The target was an HMA domain-containing protein from Bacillota: MADLVATSLKVYGMRDAAAAQRAYDALRQIDGVQQISMNVTLRRINVTHTPRRGITQELVAALRSLGFYAQQKG

The starting binder was an antibody Fv: VH: QVQLVQSGSELKKPGASVRISCKASGYTFTNYNMNWVRQAPGQGLEWMGWIAIAFREITYAQAFTGRFVFSLDTSVNTAYLQINSLEAGDTAVYYCARNGSRGYFAMDYWGQGTLVTVSS VL: QSALTQPPSASGSPGQSVTISCTGTSSDVGFLNLVSWYQQHPGSAPKLIIYEASKRPSGVPDRFSGSKSGNTASLTVSGLQAEDEADYYCSSYTFNGTYVFGGGTKLTVL

Folding the sequences together gives this model.
Amino acid sequence: MADLVATSLKVYGMRDAAAAQRAYDALRQIDGVQQISMNVTLRRINVTHTPRRGITQELVAALRSLGFYAQQKG
Amino acid sequence: QVQLVQSGSELKKPGASVRISCKASGYTFTNYNMNWVRQAPGQGLEWMGWIAIAFREITYAQAFTGRFVFSLDTSVNTAYLQINSLEAGDTAVYYCARNGSRGYFAMDYWGQGTLVTVSS
Amino acid sequence: QSALTQPPSASGSPGQSVTISCTGTSSDVGFLNLVSWYQQHPGSAPKLIIYEASKRPSGVPDRFSGSKSGNTASLTVSGLQAEDEADYYCSSYTFNGTYVFGGGTKLTVL
């Protein structure tokens, strides 16, 4: 089993359960994403994914296309 | 082939501490979260919290933000639960359980449980 | 907060169907589709039987089914068999990045 990469995102504009659901649905469609955890109160999304080059940019772009502001934490 | 093997039962006095181990095998330890779940005799399941191992992040359920400490040793694929200042109400079976890669936040494999009995 | 609400008991005769409810809030059961069900026989660890509200892990018979509407999830056990006598727990991920179990339902097969 290949090792997964962990990416933490800070996400602004995700203010309620409906917004979080949209973010979740968009991220889980990205090739290589395995698990997604969310804490809406802390504005955090944690994603485990394959080590595919460019996947972090795809995660951020998907969130931005929904109207959120997202940046990789740490 | 996935296994979670916990340390044996413990008999303790109030005020003591205990550390329960949960050794994982058959999968890549760091790819999954490890949960701790309590079940007092004759009672239901209580989620105590988890370690998101890939992120080195711990989340405690509100009721468990004091005397309970989660930790890891990734060199031996082992998670630990330490309970400090034991009280009689801590008497319970304690389970470790991992989240599945499918079934997001579903606990697909469980340890056999560790009975901790606290009596004077 | 407190446990999700389940009936404390349920019963049925062999061959019948039983449905167990699990009621929460928009912050847990109503948040995402991340409800699970566990079966626990006396003396044993719980076993996952439903995840993502309605999906069955490999090896779980299709007579176990799950659904969710709004803030209530349901587990249906059809074609009841003696070995289905057990405790059943629902669970859900929450809005605040935590996890919660229901209080449990003791299913008796008459």

Binder residues are marked heavy or light and numbered sequentially along each chain. All structures and outcomes here were computed, and none was measured in a laboratory.

The site spanned the target's strands, an adjoining helical surface and its N-terminus. Heavy CDR-H1 lay by the N-terminus, CDR-H2 against the strand carrying target R44 to T48, and CDR-H3 along target Q35 to S37. Light CDR-L1 covered the helix from target A17 to Y24, while CDR-L3 followed target M38 to T41.

## Variant 1: heavy 28 and 57

With heavy T28→Y and E57→D, predicted affinity fell. The tyrosine, in CDR-H1, turned a faint contact into packing on target M1 and a hydrogen bond to its backbone. In CDR-H2, however, the shorter aspartate gave up glutamate's salt bridge with target R44 and hydrogen bond to target N46. Those losses may have outweighed the gain.

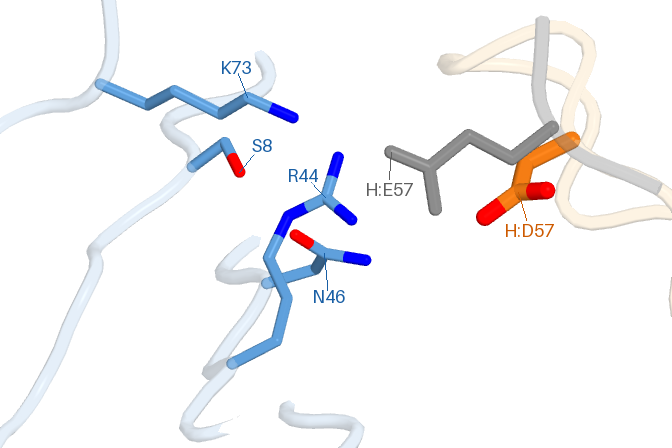
Heavy E57→D near target R44 and N46, with the old side chain gray, the new one orange and the target's residues blue. Only one of the repeated predictions is pictured each time, with dashes for its possible hydrogen bonds; the text follows the consensus of the predictions, so the two can differ.

## Variant 2: heavy 54 and light 95

Heavy A54→Y with light F95→I ranked far lower, and the complex could not be modelled reliably. Heavy A54 had grazed target A6 and T48, perhaps leaving no room for a ring. Light F95 had packed on target D16, A17 and V40, with a backbone hydrogen bond to V40. Either mutation could have been responsible.

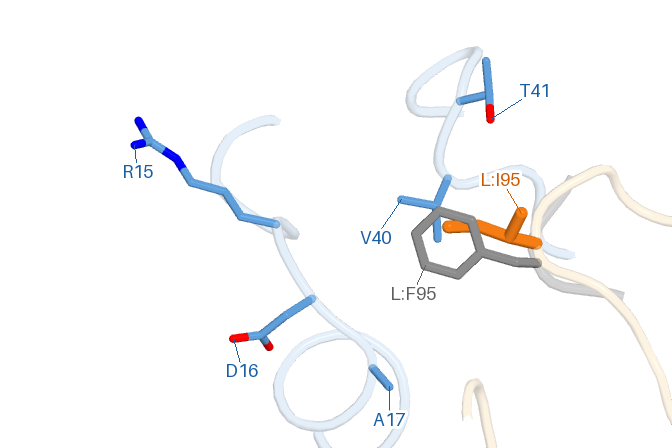
Light F95→I with target D16, A17 and V40.

## Variant 3: heavy 32 and light 32

Predicted affinity fell sharply with heavy Y32→W and light L32→F. Heavy Y32 had only brushed target M1, whereas light L32 had rested on target Q21 and Y24. Both replacements were bulkier, so crowding was plausible, but no dependable structure emerged to test that idea.

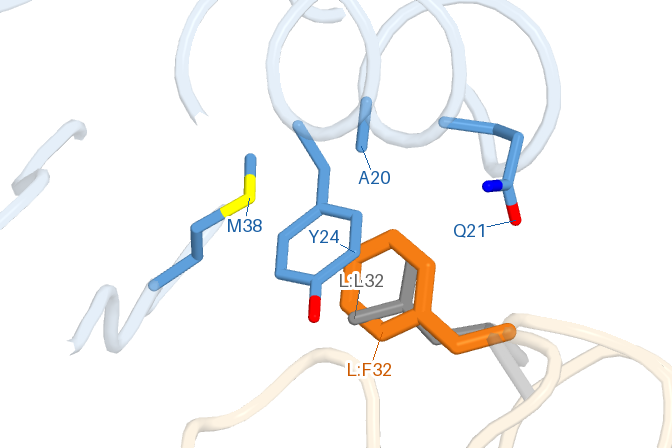
Light L32→F beside target Q21 and Y24.

## Variant 4: light 31

Light F31→Y was predicted to bind more weakly. The ring still lay on target A17 and A20, but nearby light F95 lost its backbone hydrogen bond to target V40. The added hydroxyl may have suited this small nonpolar patch poorly and disturbed the neighboring loop.

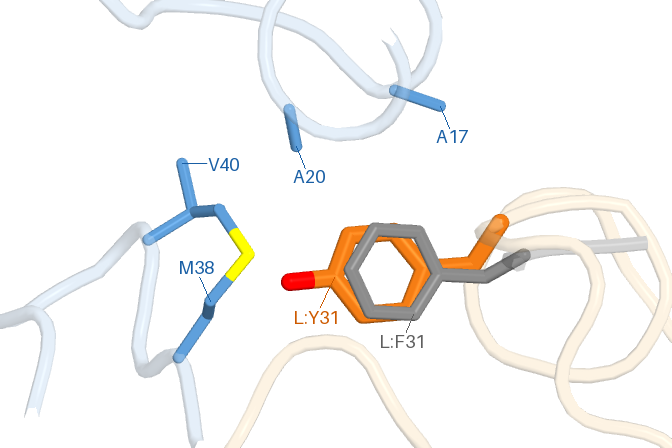
Light F31→Y near target A17, A20 and V40.

## Variant 5: light 96 and 97

Light N96→D with G97→N ranked higher and became the working design. The aspartate preserved the hydrogen bonds to target N39 and T41. Where glycine had made only glancing contact, asparagine packed on target M38 and N39 and hydrogen-bonded to M38, backbone to backbone. Heavy Y104 also gained a bond to the target Q34 backbone. A closer fit of CDR-L3 was a likely explanation, though neither mutation was tested alone.

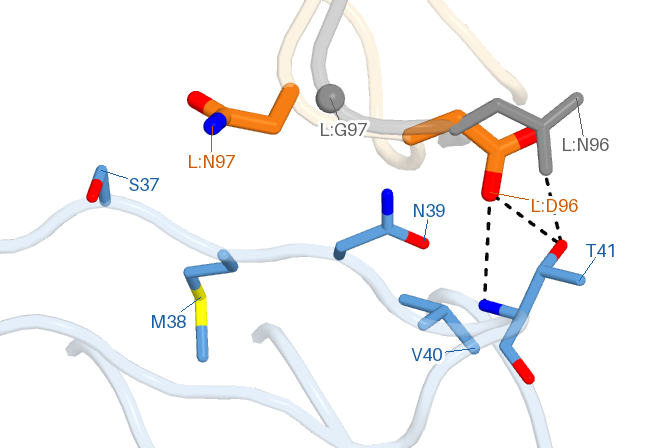
Light N96→D and G97→N along target M38, N39 and T41.

## Variant 6: light 31 and 34

Light F31→R and L34→N lowered predicted affinity. Arginine packed on target A18, leaving the A17 and A20 patch that phenylalanine had covered. Light 34 stayed marginal, brushing target Q21 instead of Y24, and light L32 lost its packing on target Q21. Polar replacements in CDR-L1 seemed to unsettle its fit on the helix.

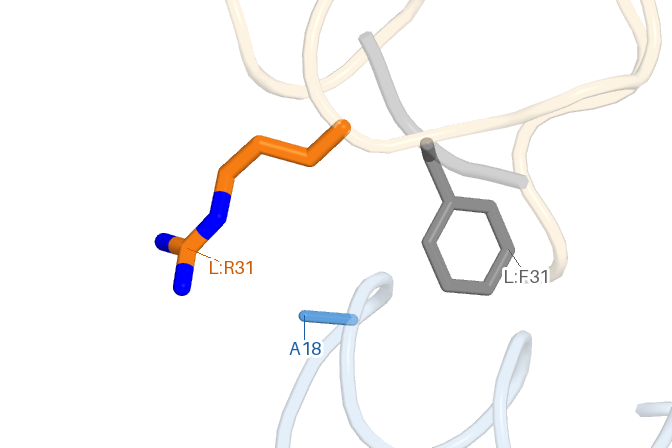
Light F31→R near target A18, with the old binder superimposed on the new pose.

## Variant 7: heavy 102 and light 97

The pairing of heavy R102→S and light N97→S ranked lower. Heavy 102 made little contact with target Q34 in either form. Light S97 kept the backbone bond to target M38 and the packing on N39, but no longer packed on M38. Serine may have been too small, although the lost arginine could also have mattered.

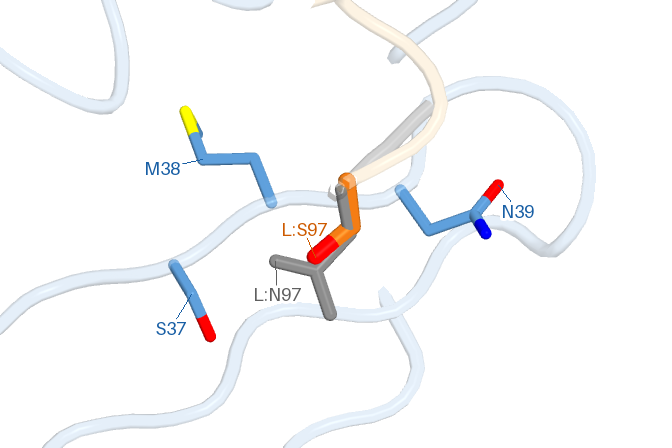
Light N97→S beside target M38 and N39.

## Variant 8: light 93

Predicted affinity fell with light Y93→W. Tyrosine had hydrogen-bonded to the target M38 backbone, while tryptophan only packed on target S37 and M38. Exposed backbone groups favor a well-placed polar partner, and the larger ring apparently did not make up for losing one.

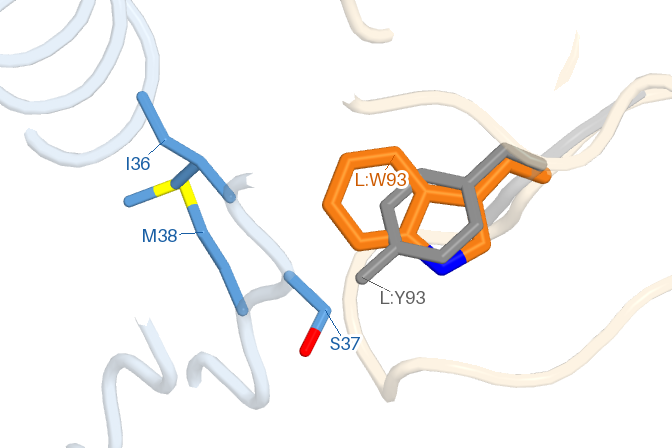
Light Y93→W against target S37 and M38.

## Variant 9: light 32

Light L32→R was predicted to bind more weakly. Arginine kept the packing on target Y24, traded packing on target Q21 for a bond through its own backbone, and reached the backbone of target I36. Heavy Y104 lost its bond to target Q34. The contacts did not clearly explain the drop, though partly burying a charge may have been costly.

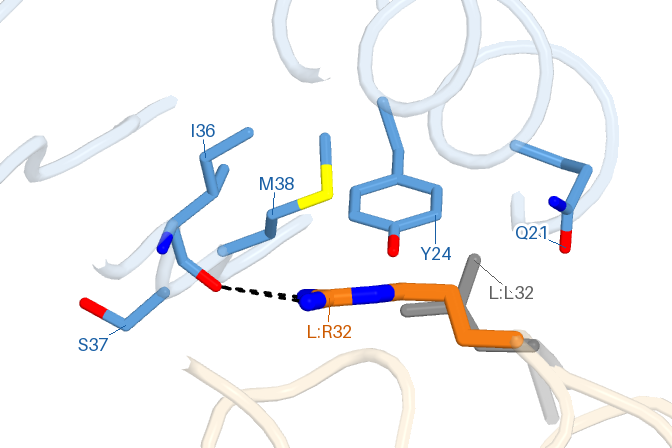
Light L32→R among target Q21, Y24 and I36.

## Variant 10: heavy 57

On its own, heavy E57→D ranked lower. As in variant 1, the salt bridge with target R44 and the hydrogen bond to N46 disappeared, and here heavy F55 also slipped off target T48. Since the charge was unchanged, glutamate's extra methylene probably supplied the necessary reach.

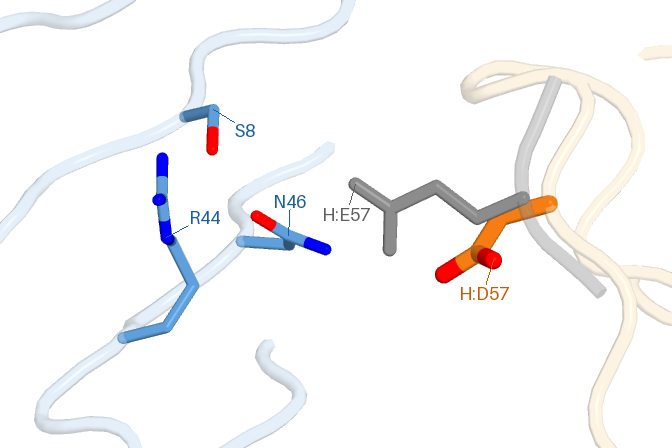
Heavy E57→D facing target R44 and N46.

## Variant 11: light 95

Light F95→T left predicted affinity about the same, and the working design kept phenylalanine. Threonine maintained both the packing on target A17 and V40 and the backbone bond to V40. An aromatic ring therefore seemed dispensable here.

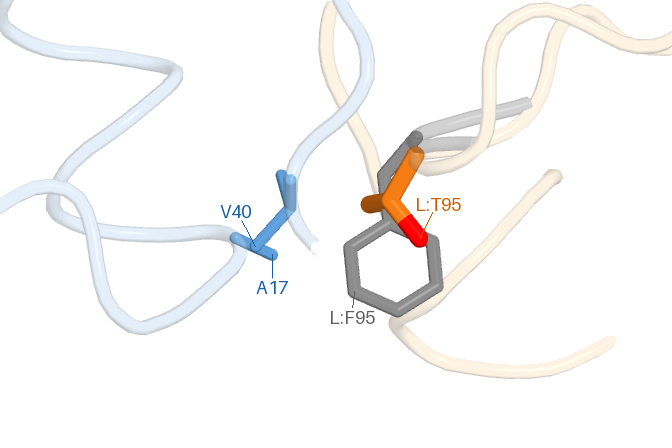
Light F95→T beside target A17 and V40.

## Variant 12: heavy 52

Predicted affinity rose with heavy A52→Q, which joined the working design. Alanine had made no lasting contact, whereas glutamine extended from CDR-H2 to hydrogen-bond with target S37. Its length and amide probably suited that polar strand residue. Heavy Y104 lost its bond to target Q34, suggesting that this bond was not essential.

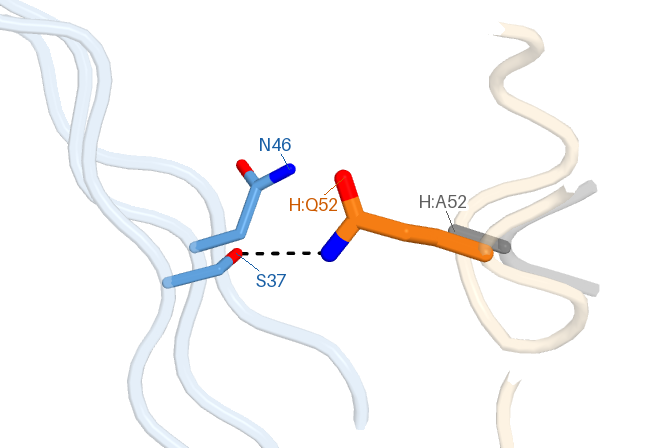
Heavy A52→Q near target S37 and N46.

## Variant 13: light 94 and 95

Light T94→P with F95→V ranked lower. Proline lost threonine's faint contact with target M38. Valine still packed on target A17 and V40, but the backbone bond to V40 was gone. Because the similarly sized threonine had kept that bond, proline's constraint on the loop was a reasonable suspect, though an unproven one.

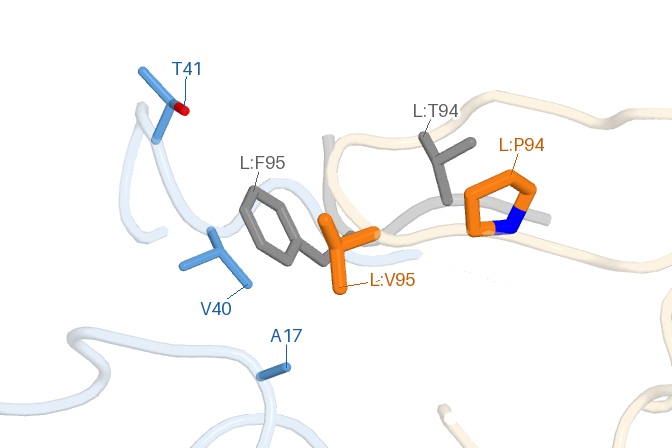
Light F95→V and T94→P near target A17 and V40.

## Variant 14: heavy 101 and light 95

Heavy S101→L with light F95→T was predicted to bind more tightly, and both entered the working design. In CDR-H3, leucine packed on target M1, L4 and Q35, where serine had found no regular partner. Heavy T28 also gained a bond to the target M1 backbone. Light T95 retained phenylalanine's contacts and had been neutral in variant 11, so the gain probably came from leucine covering the nonpolar side chains near the N-terminus.

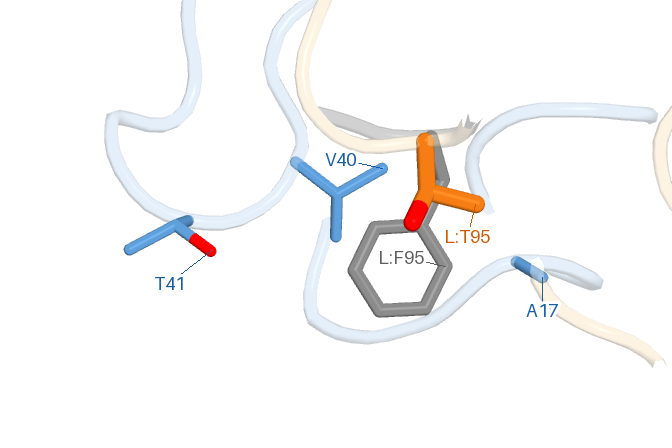
Light F95→T with target A17, V40 and T41.

## Variant 15: heavy 52 and light 97

With heavy Q52→A and light N97→G, both returns to the starting residues, predicted affinity fell steeply. Alanine lost the hydrogen bond to target S37. Glycine kept the backbone bond to target M38 but shed the packing on M38 and N39, and heavy N33 lost its bond to target Q35. This supported the value of side chains along that stretch, without revealing each one's share.

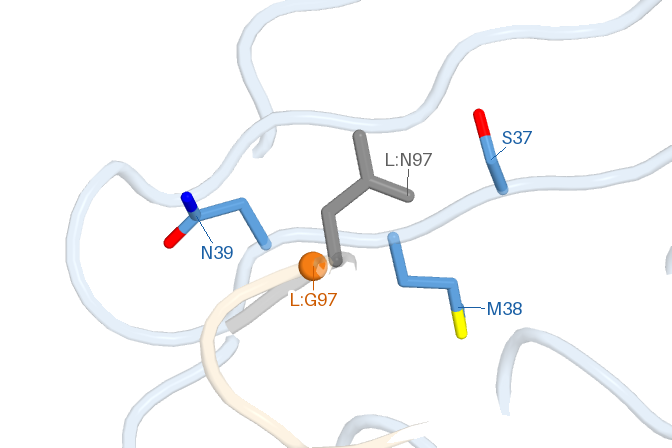
Light N97→G alongside target S37, M38 and N39.

## Variant 16: light 96 and 97

Light D96→T with N97→D ranked about level and was not carried forward. Light D97 kept asparagine's contacts and added a salt bridge with target R44. Light T96 retained the backbone bond to target N39 but lost the bond to T41, and heavy L101 came off target L4. The gains and losses may have cancelled.

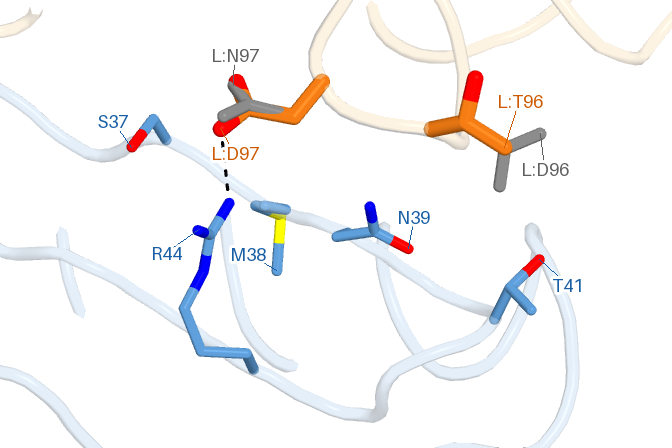
Light N97→D and D96→T near target N39, T41 and R44.

## The final design

The best design was variant 14, carrying heavy A52→Q and S101→L and light F95→T, N96→D and G97→N. It ranked far higher than the start, with a confidently predicted interface.

Its sequence was: VH: QVQLVQSGSELKKPGASVRISCKASGYTFTNYNMNWVRQAPGQGLEWMGWIQIAFREITYAQAFTGRFVFSLDTSVNTAYLQINSLEAGDTAVYYCARNGLRGYFAMDYWGQGTLVTVSS VL: QSALTQPPSASGSPGQSVTISCTGTSSDVGFLNLVSWYQQHPGSAPKLIIYEASKRPSGVPDRFSGSKSGNTASLTVSGLQAEDEADYYCSSYTTDNTYVFGGGTKLTVL

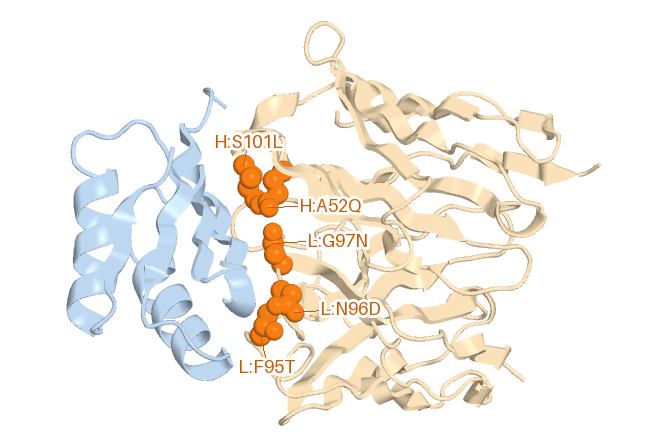
The whole final complex, with the target pale blue, the binder pale orange and the side chains that differ from the start shown as orange spheres.

## What the target wanted

Along target Q35 to T41, the predictions favored well-placed polar groups: glutamine at heavy 52 for target S37, tyrosine at light 93 for the target M38 backbone, and asparagine or aspartate at light 97 against target M38 and N39. Light 95 accepted phenylalanine or threonine, both preserving the backbone bond to target V40. Heavy 57 did best with glutamate, long enough to reach target R44 and N46.

Around these, the predictions favored nonpolar cover: leucine at heavy 101 on target M1 and L4, phenylalanine at light 31 on target A17 and A20, and leucine at light 32 on target Q21 and Y24. Heavy F55 packed across the strands, but was never varied.

They disfavored shortening heavy 57, tyrosine at light 31, arginine at light 32 and tryptophan at light 93. Proline at light 94, arginine at light 31 and bulkier residues at heavy 32, heavy 54 or light 32 also called for caution, though each was tried only alongside another mutation.